# Mutations in a nanobody directed at FliT

The starting design was a 116-residue nanobody (VHH) that set all three CDR loops against helices of the flagellar protein FliT from *Halotalea alkalilenta*.

Target sequence: MPPDSRQLVSLDLNERYRSLLARTDVMLGLAREQCWDELIDEGVGYLIQLEAVMEADIAIEEAFAVRLERRELVAKIIANDAEIRNYLRLRREELRGLMRHTDASKRAGIAYQRFQE

Starting binder: EVKLVESGGGLVQPGGSLRLSCAASGSTFSLNIMGWYRQTPGKQRDLVADIYSDDDINYGDSVKGRFTISRDNTKNTVYLQMNSLKPEDTAVYYCYGENMFFLEYWGQGTQVTVSS

Predicted starting complex, target first:
């Protein structure tokens, strides 16, 4: 049994977290520029990727240094997620003031359906 | 994918109380808002109460002071405690969820009837 197969799985998981972090940086840029349609499209992929990474991160034995890096990546992702949620909350309040049955809710639902098909 | 299941509706006399529950399952980590809307025949669904993931709460004007929304994050469940019920509160109550990107999820509805 090669001793590096657990290490390869552990290192691959950190690479997936780095990819996820990079995606949240793109999303923050879109939010700051008020590119809401693009942000929602990117966000669908983000939620799919996040769920897959969280499922993979269930019970991994790994070196301390790899686990420490993962904690740092996760902390940065949580911070970016929180900031993105704040932008989206402000957008939701804006849309609530503009519409009774929000067009944004309908567009988000259509985009979600297209990604799932 | 998020699924919402309501329970706790029923028949009650004016002045009485009911407690509604809504359990969420699936990709619940993405939910930003959970809450309750109600609908009477021929009318649009009206906000009863909602609660954000950071515990910020909104109530419809007609239920303030009488209804209380709360959440148990360990069970992914939201509750609506309805006190001092009036005949005007008679409606189908729907559990509502919204993810961070505004996609809406709805339960099947539970009937609440307030009559003397």
């Amino acid at each position: 049994m090669p001793p590096d197969s657990r290490q390869l799985v552990s290192l691959d998981l950190n690479e997936r977290y780095r990819s996820l972090l990079a995606r949240t940086d793109v999303m923050l840029g879109l939010a700051r520029e008020q590119c809401w349609d693009e942000l929602i499209d990117e966000g669908v992929g983000y939620l799919i990727q996040l769920e897959a990474v969280m499922e993979a991160d269930i019970a991994i034995e790994e070196a301390f240094a790899v686990r420490l890096e993962r904690r740092e990546l996760v902390a940065k992702i949580i911070a970016n997620d929180a900031e993105i949620r704040n932008y989206l909350r402000l957008r939701r309040e804006e849309l609530r003031g503009l519409m009774r049955h929000t067009d944004a809710s309908k567009r988000a639902g259509i985009a979600y359906q297209r990604f799932q098909e | 994918e998020v699924k919402l299941v309501e329970s706790g509706g029923g028949l009650v006399q004016p002045g009485g109380s009911l407690r509604l529950s809504c359990a969420a399952s699936g990709s619940t980590f993405s939910l930003n808002i959970m809450g309750w809307y109600r609908q009477t025949p021929g009318k649009q669904r009206d906000l009863v109460a909602d609660i954000y993931s950071d515990d910020d709460i909104n109530y419809g004007d007609s239920v303030k002071g009488r209804f209380t929304i709360s959440r148990d994050n360990t069970k992914n469940t939201v509750y609506l405690q309805m006190n001092s019920l009036k005949p005007e509160d008679t409606a189908v109550y729907y559990c509502y969820g919204e993810n961070m990107f505004f996609l809406e999820y709805w339960g099947q509805g539970t009937q609440v009837t307030v009559s003397s």

In CDR1, F29 lay against target L50 and E51. In CDR2, D54 and D56 formed salt bridges with target R89, while F101 and F102 of CDR3 covered a largely hydrophobic surface around target L88. Numbering is sequential along each chain, without an antibody scheme. All structures and outcomes are computed predictions, untested by experiment. Each variant was compared with the template, the best design up to that point.

## N58→T

For the N58→T variant, predicted affinity improved, and it became the template. Both side chains at this CDR2 position only grazed target R96, so the contacts do not explain the gain.

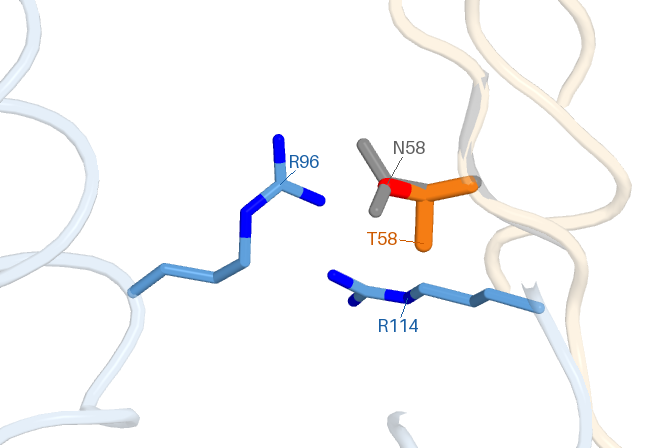
N58→T near target R96 and R114 (blue), with the old side chain gray, the new one orange and the old binder overlaid on the new pose. Here and below, any dashes link polar atoms that lie close in one sampled model; some don't hold up in repeat predictions, and the text doesn't count them.

## N32→D/Y96→W

With N32→D/Y96→W, the complex was predicted to form far more readily. In CDR1, D32 turned a marginal contact with target R85 into packing and a salt bridge, while W96 in CDR3 lost the tyrosine's by then faint contact with target R92. The pose shifted, bringing binder T28 into a hydrogen bond with target E51. Charge pairing plausibly helped, although neither mutation was isolated. Both were carried forward.

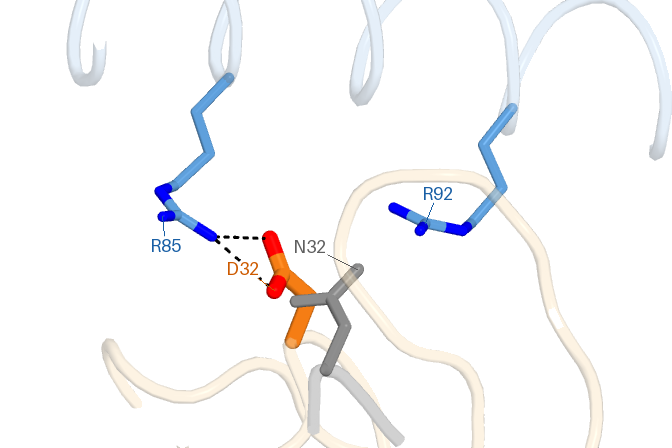
N32→D with target R85 and R92.

## T28→N

For modelled binding, T28→N was very harmful. The CDR1 hydrogen bond to target E51 disappeared, the pose shifted, and binder F29 left target L50, E51 and M54. Asparagine can also donate hydrogen bonds, so threonine's geometry probably mattered.

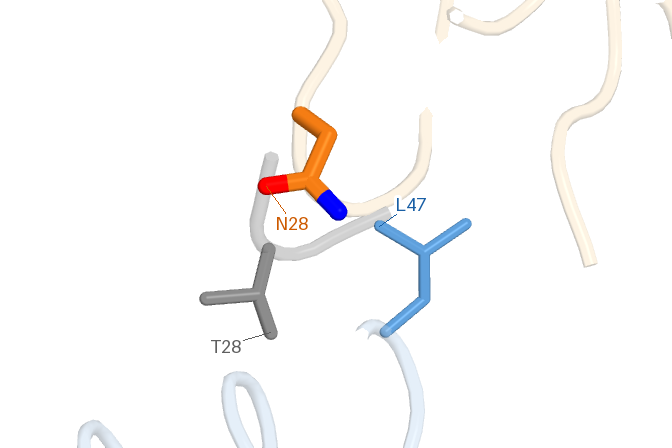
T28→N near target L47, with the old binder overlaid on the new pose.

## I33→D/E98→Q

Predicted binding with I33→D/E98→Q worsened sharply. In the template, I33 (CDR1) rested against target R92 and E98 (CDR3) paired with its charge. The variant could not be placed reliably, so lost support for that arginine is only a possible explanation.

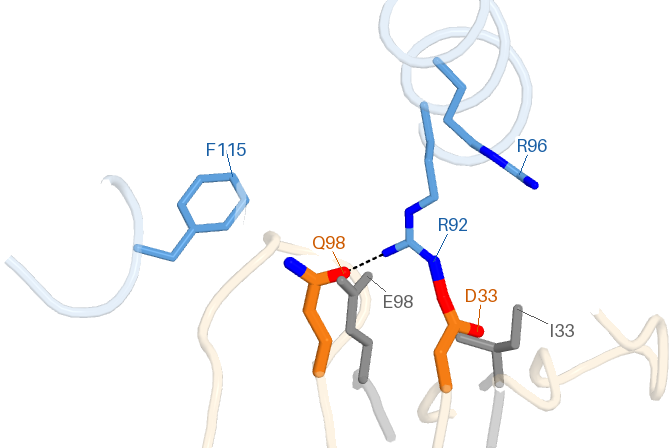
I33→D/E98→Q with target R92, R96 and F115.

## Y52→Q/D54→Y

The Y52→Q/D54→Y variant was predicted to bind much more weakly. In CDR2, Y52 had lain against target R89, R92 and E93 and hydrogen-bonded to E93, whereas Q52 only brushed R92. Binder Y54 offered no stable replacement for the salt bridge to target R89. Either loss could have contributed.

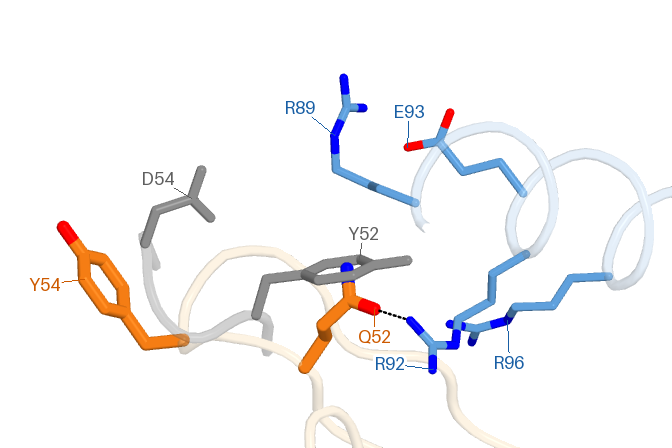
Y52→Q/D54→Y with target R89, R92, E93 and R96.

## D32→N/M100→R

Against the target, D32→N/M100→R performed far worse than the template in the predictions. Binder N32 lost the salt bridge to target R85. In CDR3, M100 had packed against target I84, R85 and L88. In a shifted pose, R100 paired with target D81 but sat close to R85, which may have repelled it.

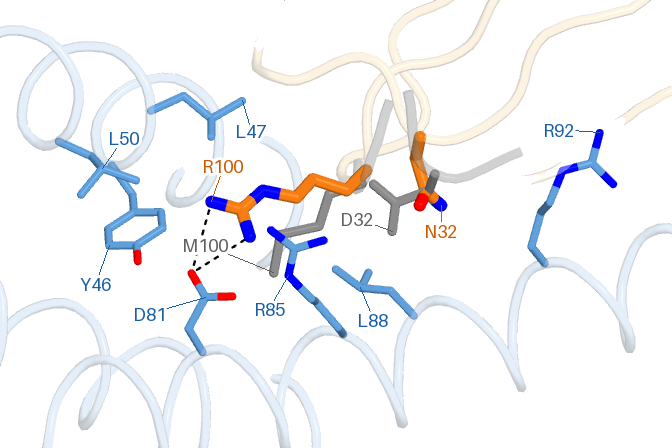
D32→N/M100→R with target residues including D81, R85 and L88.

## F29→L/E98→D

For the F29→L/E98→D variant, computed affinity declined steeply. Binder L29 kept target L47, L50 and M54 but lost E51, and D98 still bridged to target R92. Elsewhere, binder Y52 lost its hydrogen bond to target E93, suggesting that the smaller side chains preserved their chemistry but disturbed the wider fit.

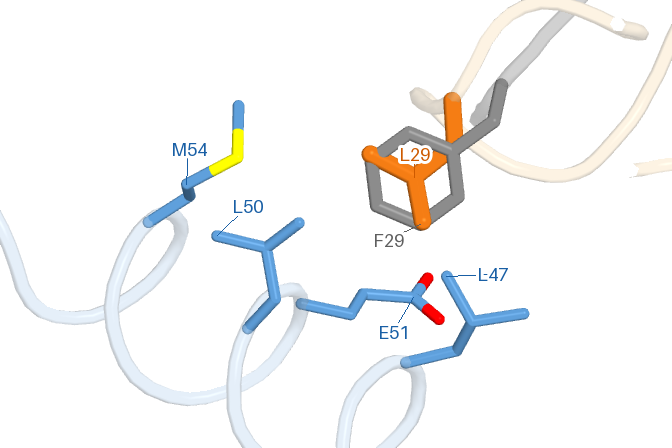
F29→L with target L47, L50, E51 and M54.

## D56→I/L103→Q

With D56→I/L103→Q, the complex was expected to form more readily. I56 in CDR2 gave up a salt bridge to target R89, while Q103 in CDR3 reached target V44, where leucine had made no stable contact. Binder D32 gained salt bridges to target R89 and R92, and binder S53 a hydrogen bond to R89, which may have offset the lost acid. The mutations entered the template together, their separate effects unresolved.

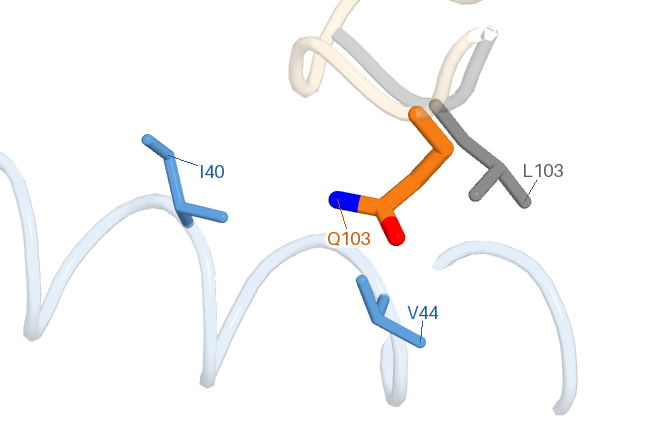
L103→Q with target I40 and V44.

## F101→Y

For predicted binding, F101→Y was harmful. Both rings at this CDR3 position contacted target M27, G43, Y46, L47 and L88. The unchanged contacts do not explain the decline, though burying a hydroxyl in a mostly nonpolar site may be costly.

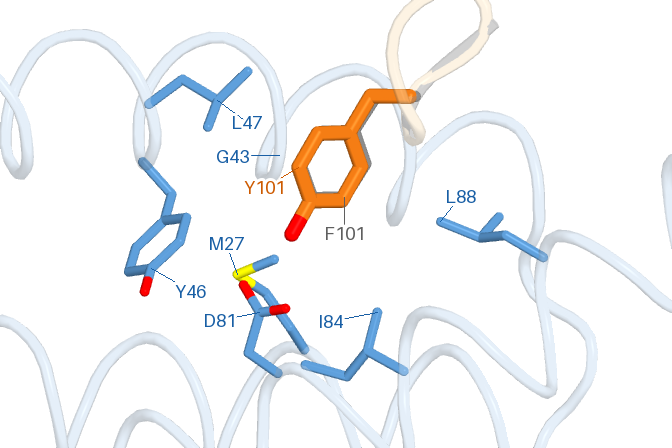
F101→Y with target residues including M27, G43, Y46, L47 and L88.

## S53→H

Modelled binding with S53→H worsened greatly. The CDR2 serine had hydrogen-bonded to target R89, which histidine scarcely touched. The bulkier ring presumably could not reproduce that geometry.

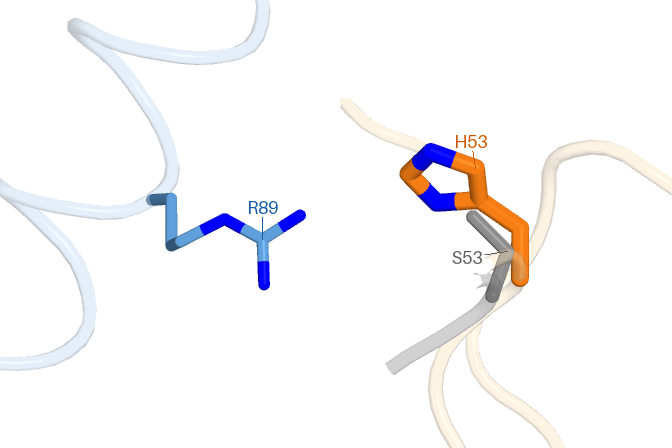
S53→H with target R89.

## F101→I/F102→K

The F101→I/F102→K variant was predicted to bind far less well. Binder I101 lost target M27, Y46 and L88 as the pose shifted. F102 had nestled against target I40, L88, R91 and R92, whereas K102 only skimmed R92 and L95. Lysine probably suited this arginine-lined surface poorly, although either mutation could have been responsible.

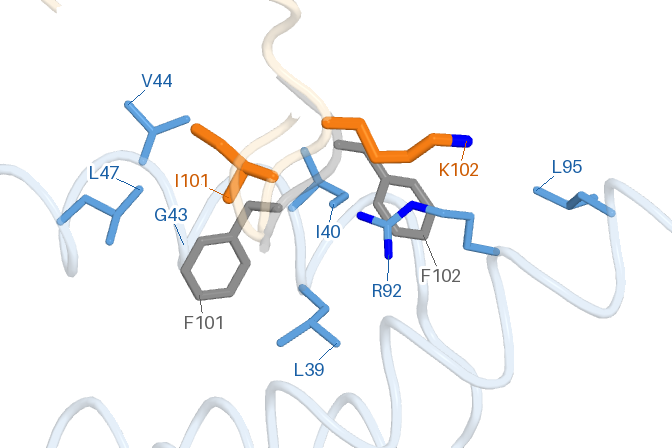
F101→I/F102→K with target residues including I40, L47, R92 and L95.

## F29→V/F101→G

In the predictions, F29→V/F101→G performed far below the template. Binder V29 no longer reached target L47 or M54, and G101 made only glancing contacts. The pose shifted and binder M100 moved onto target Y46 and L47, apparently without making up for the missing rings.

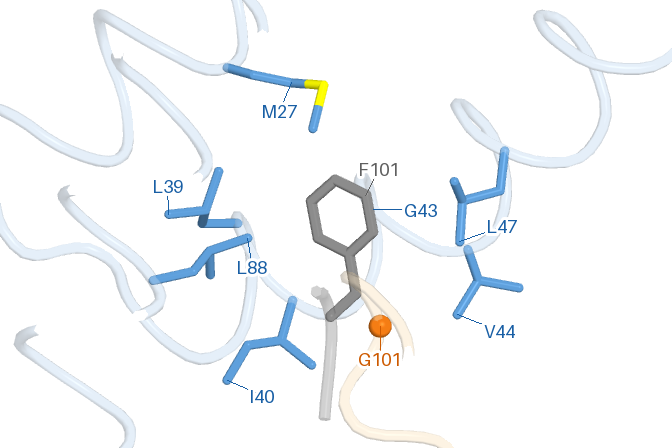
F101→G with target residues including M27, G43, L47 and L88.

## D32→Y

For the D32→Y variant, predicted affinity fell sharply. Salt bridges to target R85, R89 and R92 gave way to packing against R92 alone, and binder Y52, S53 and D54 lost their hold on R89 in a shifted pose. This single mutation pointed to the value of a small acid among the arginines.

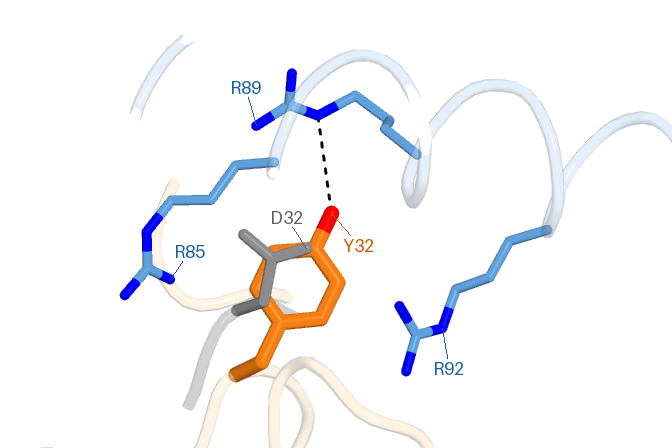
D32→Y with target R85, R89 and R92.

## Y52→D

With Y52→D, the complex was predicted to form much less readily. Tyrosine had packed against target R89 and R92 and hydrogen-bonded to R92 and E93, while aspartate made no lasting contact. Binder D32 also lost its bridges to R89 and R92, suggesting that the ring helped position those arginines.

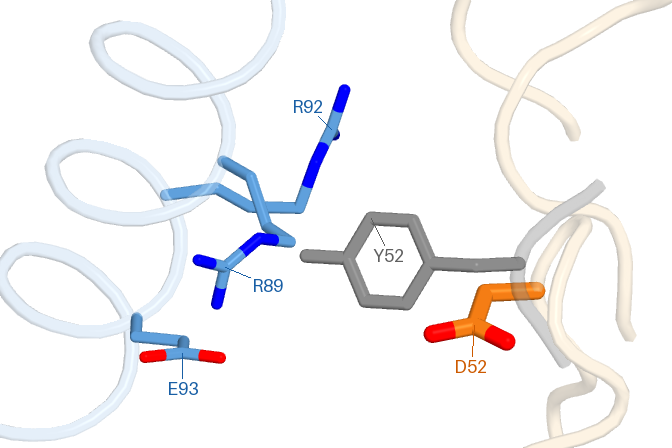
Y52→D with target R89, R92 and E93.

## T28→H

For computed binding, T28→H was strongly detrimental. Histidine only grazed target L47 and E51, losing threonine's hydrogen bond. As with asparagine, the pose shifted and binder F29 left target L50, E51 and M54, consistent with T28 anchoring this part of CDR1.

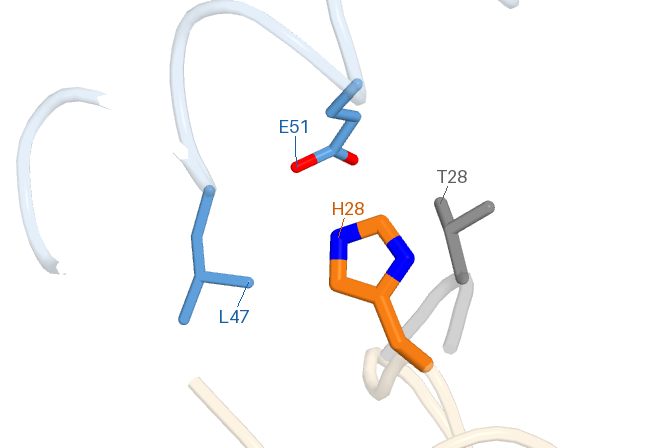
T28→H with target L47 and E51.

## Y52→D/F102→W

Predicted binding with Y52→D/F102→W deteriorated greatly. Binder D52 again lacked a stable contact, while W102 kept the phenylalanine's partners and added target L95. Because Y52→D alone had been very damaging, the effect of tryptophan remained unclear.

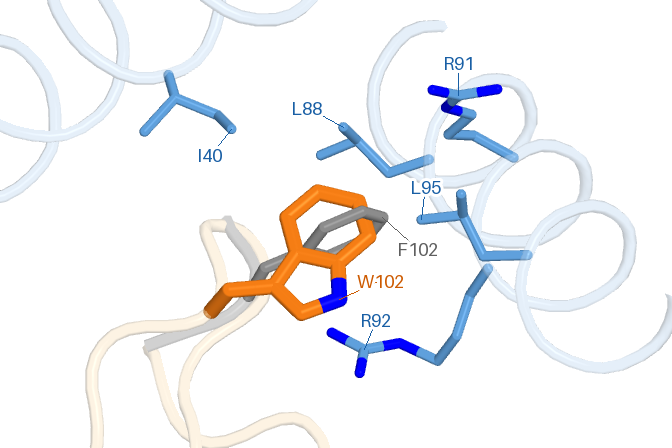
F102→W with target I40, L88, R91, R92 and L95.

## Y52→E

Against the target, Y52→E was predicted to perform far worse than the template. Glutamate formed a salt bridge with target R96 but sat near the like charge of target E93, and binder D32 again lost R89 and R92. Since aspartate also fared badly, the missing ring was a likelier common cause than repulsion.

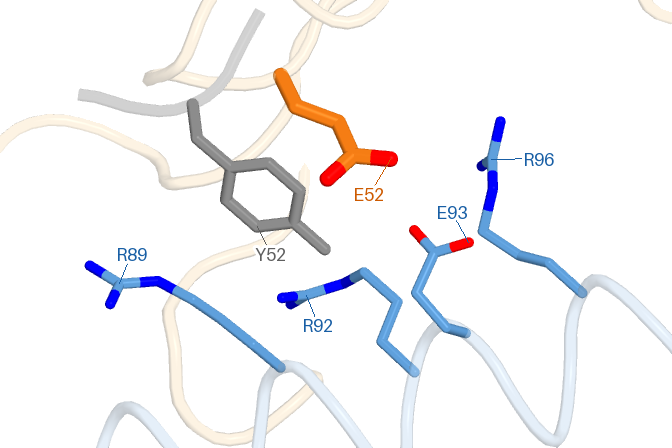
Y52→E with target R89, R92, E93 and R96.

## Final design and target preferences

The best design carried N32→D/D56→I/N58→T/Y96→W/L103→Q. It was predicted to bind far better than the starting design, with a confidently modelled interface.

Final binder: EVKLVESGGGLVQPGGSLRLSCAASGSTFSLDIMGWYRQTPGKQRDLVADIYSDDIITYGDSVKGRFTISRDNTKNTVYLQMNSLKPEDTAVYYCWGENMFFQEYWGQGTQVTVSS

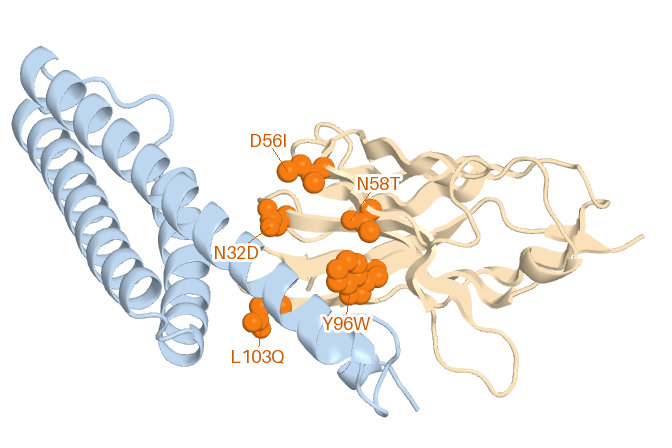
The final complex, with the target pale blue, the binder pale orange and side chains that differ from the start as orange spheres.

Along the arginine-rich helix of FliT, the predictions favored well-placed acids supported by packing. Binder D32 paired with target R85, R89 and R92, while binder D54, E98 and D50 paired with target R89, R92 and R96, respectively. Beside them, the binder did best with tyrosine at 52 and a small serine at 53, with I33 resting on target R92. Extra negative charge was not a general benefit: acids at 52 fared badly, and the best design did without D56.

On the hydrophobic surface, the predictions favored designs with phenylalanine at binder positions 29, 101 and 102 and methionine at 100, although only 101 was varied alone. Threonine at 28 was preferred opposite target E51. They argued against enlarging binder residues 28 or 53, removing the acid at 32 or adding a hydroxyl at 101. Less directly, paired mutations argued against shrinking the aromatic side chains or placing positive charge at 100 or 102, beside the target's arginines.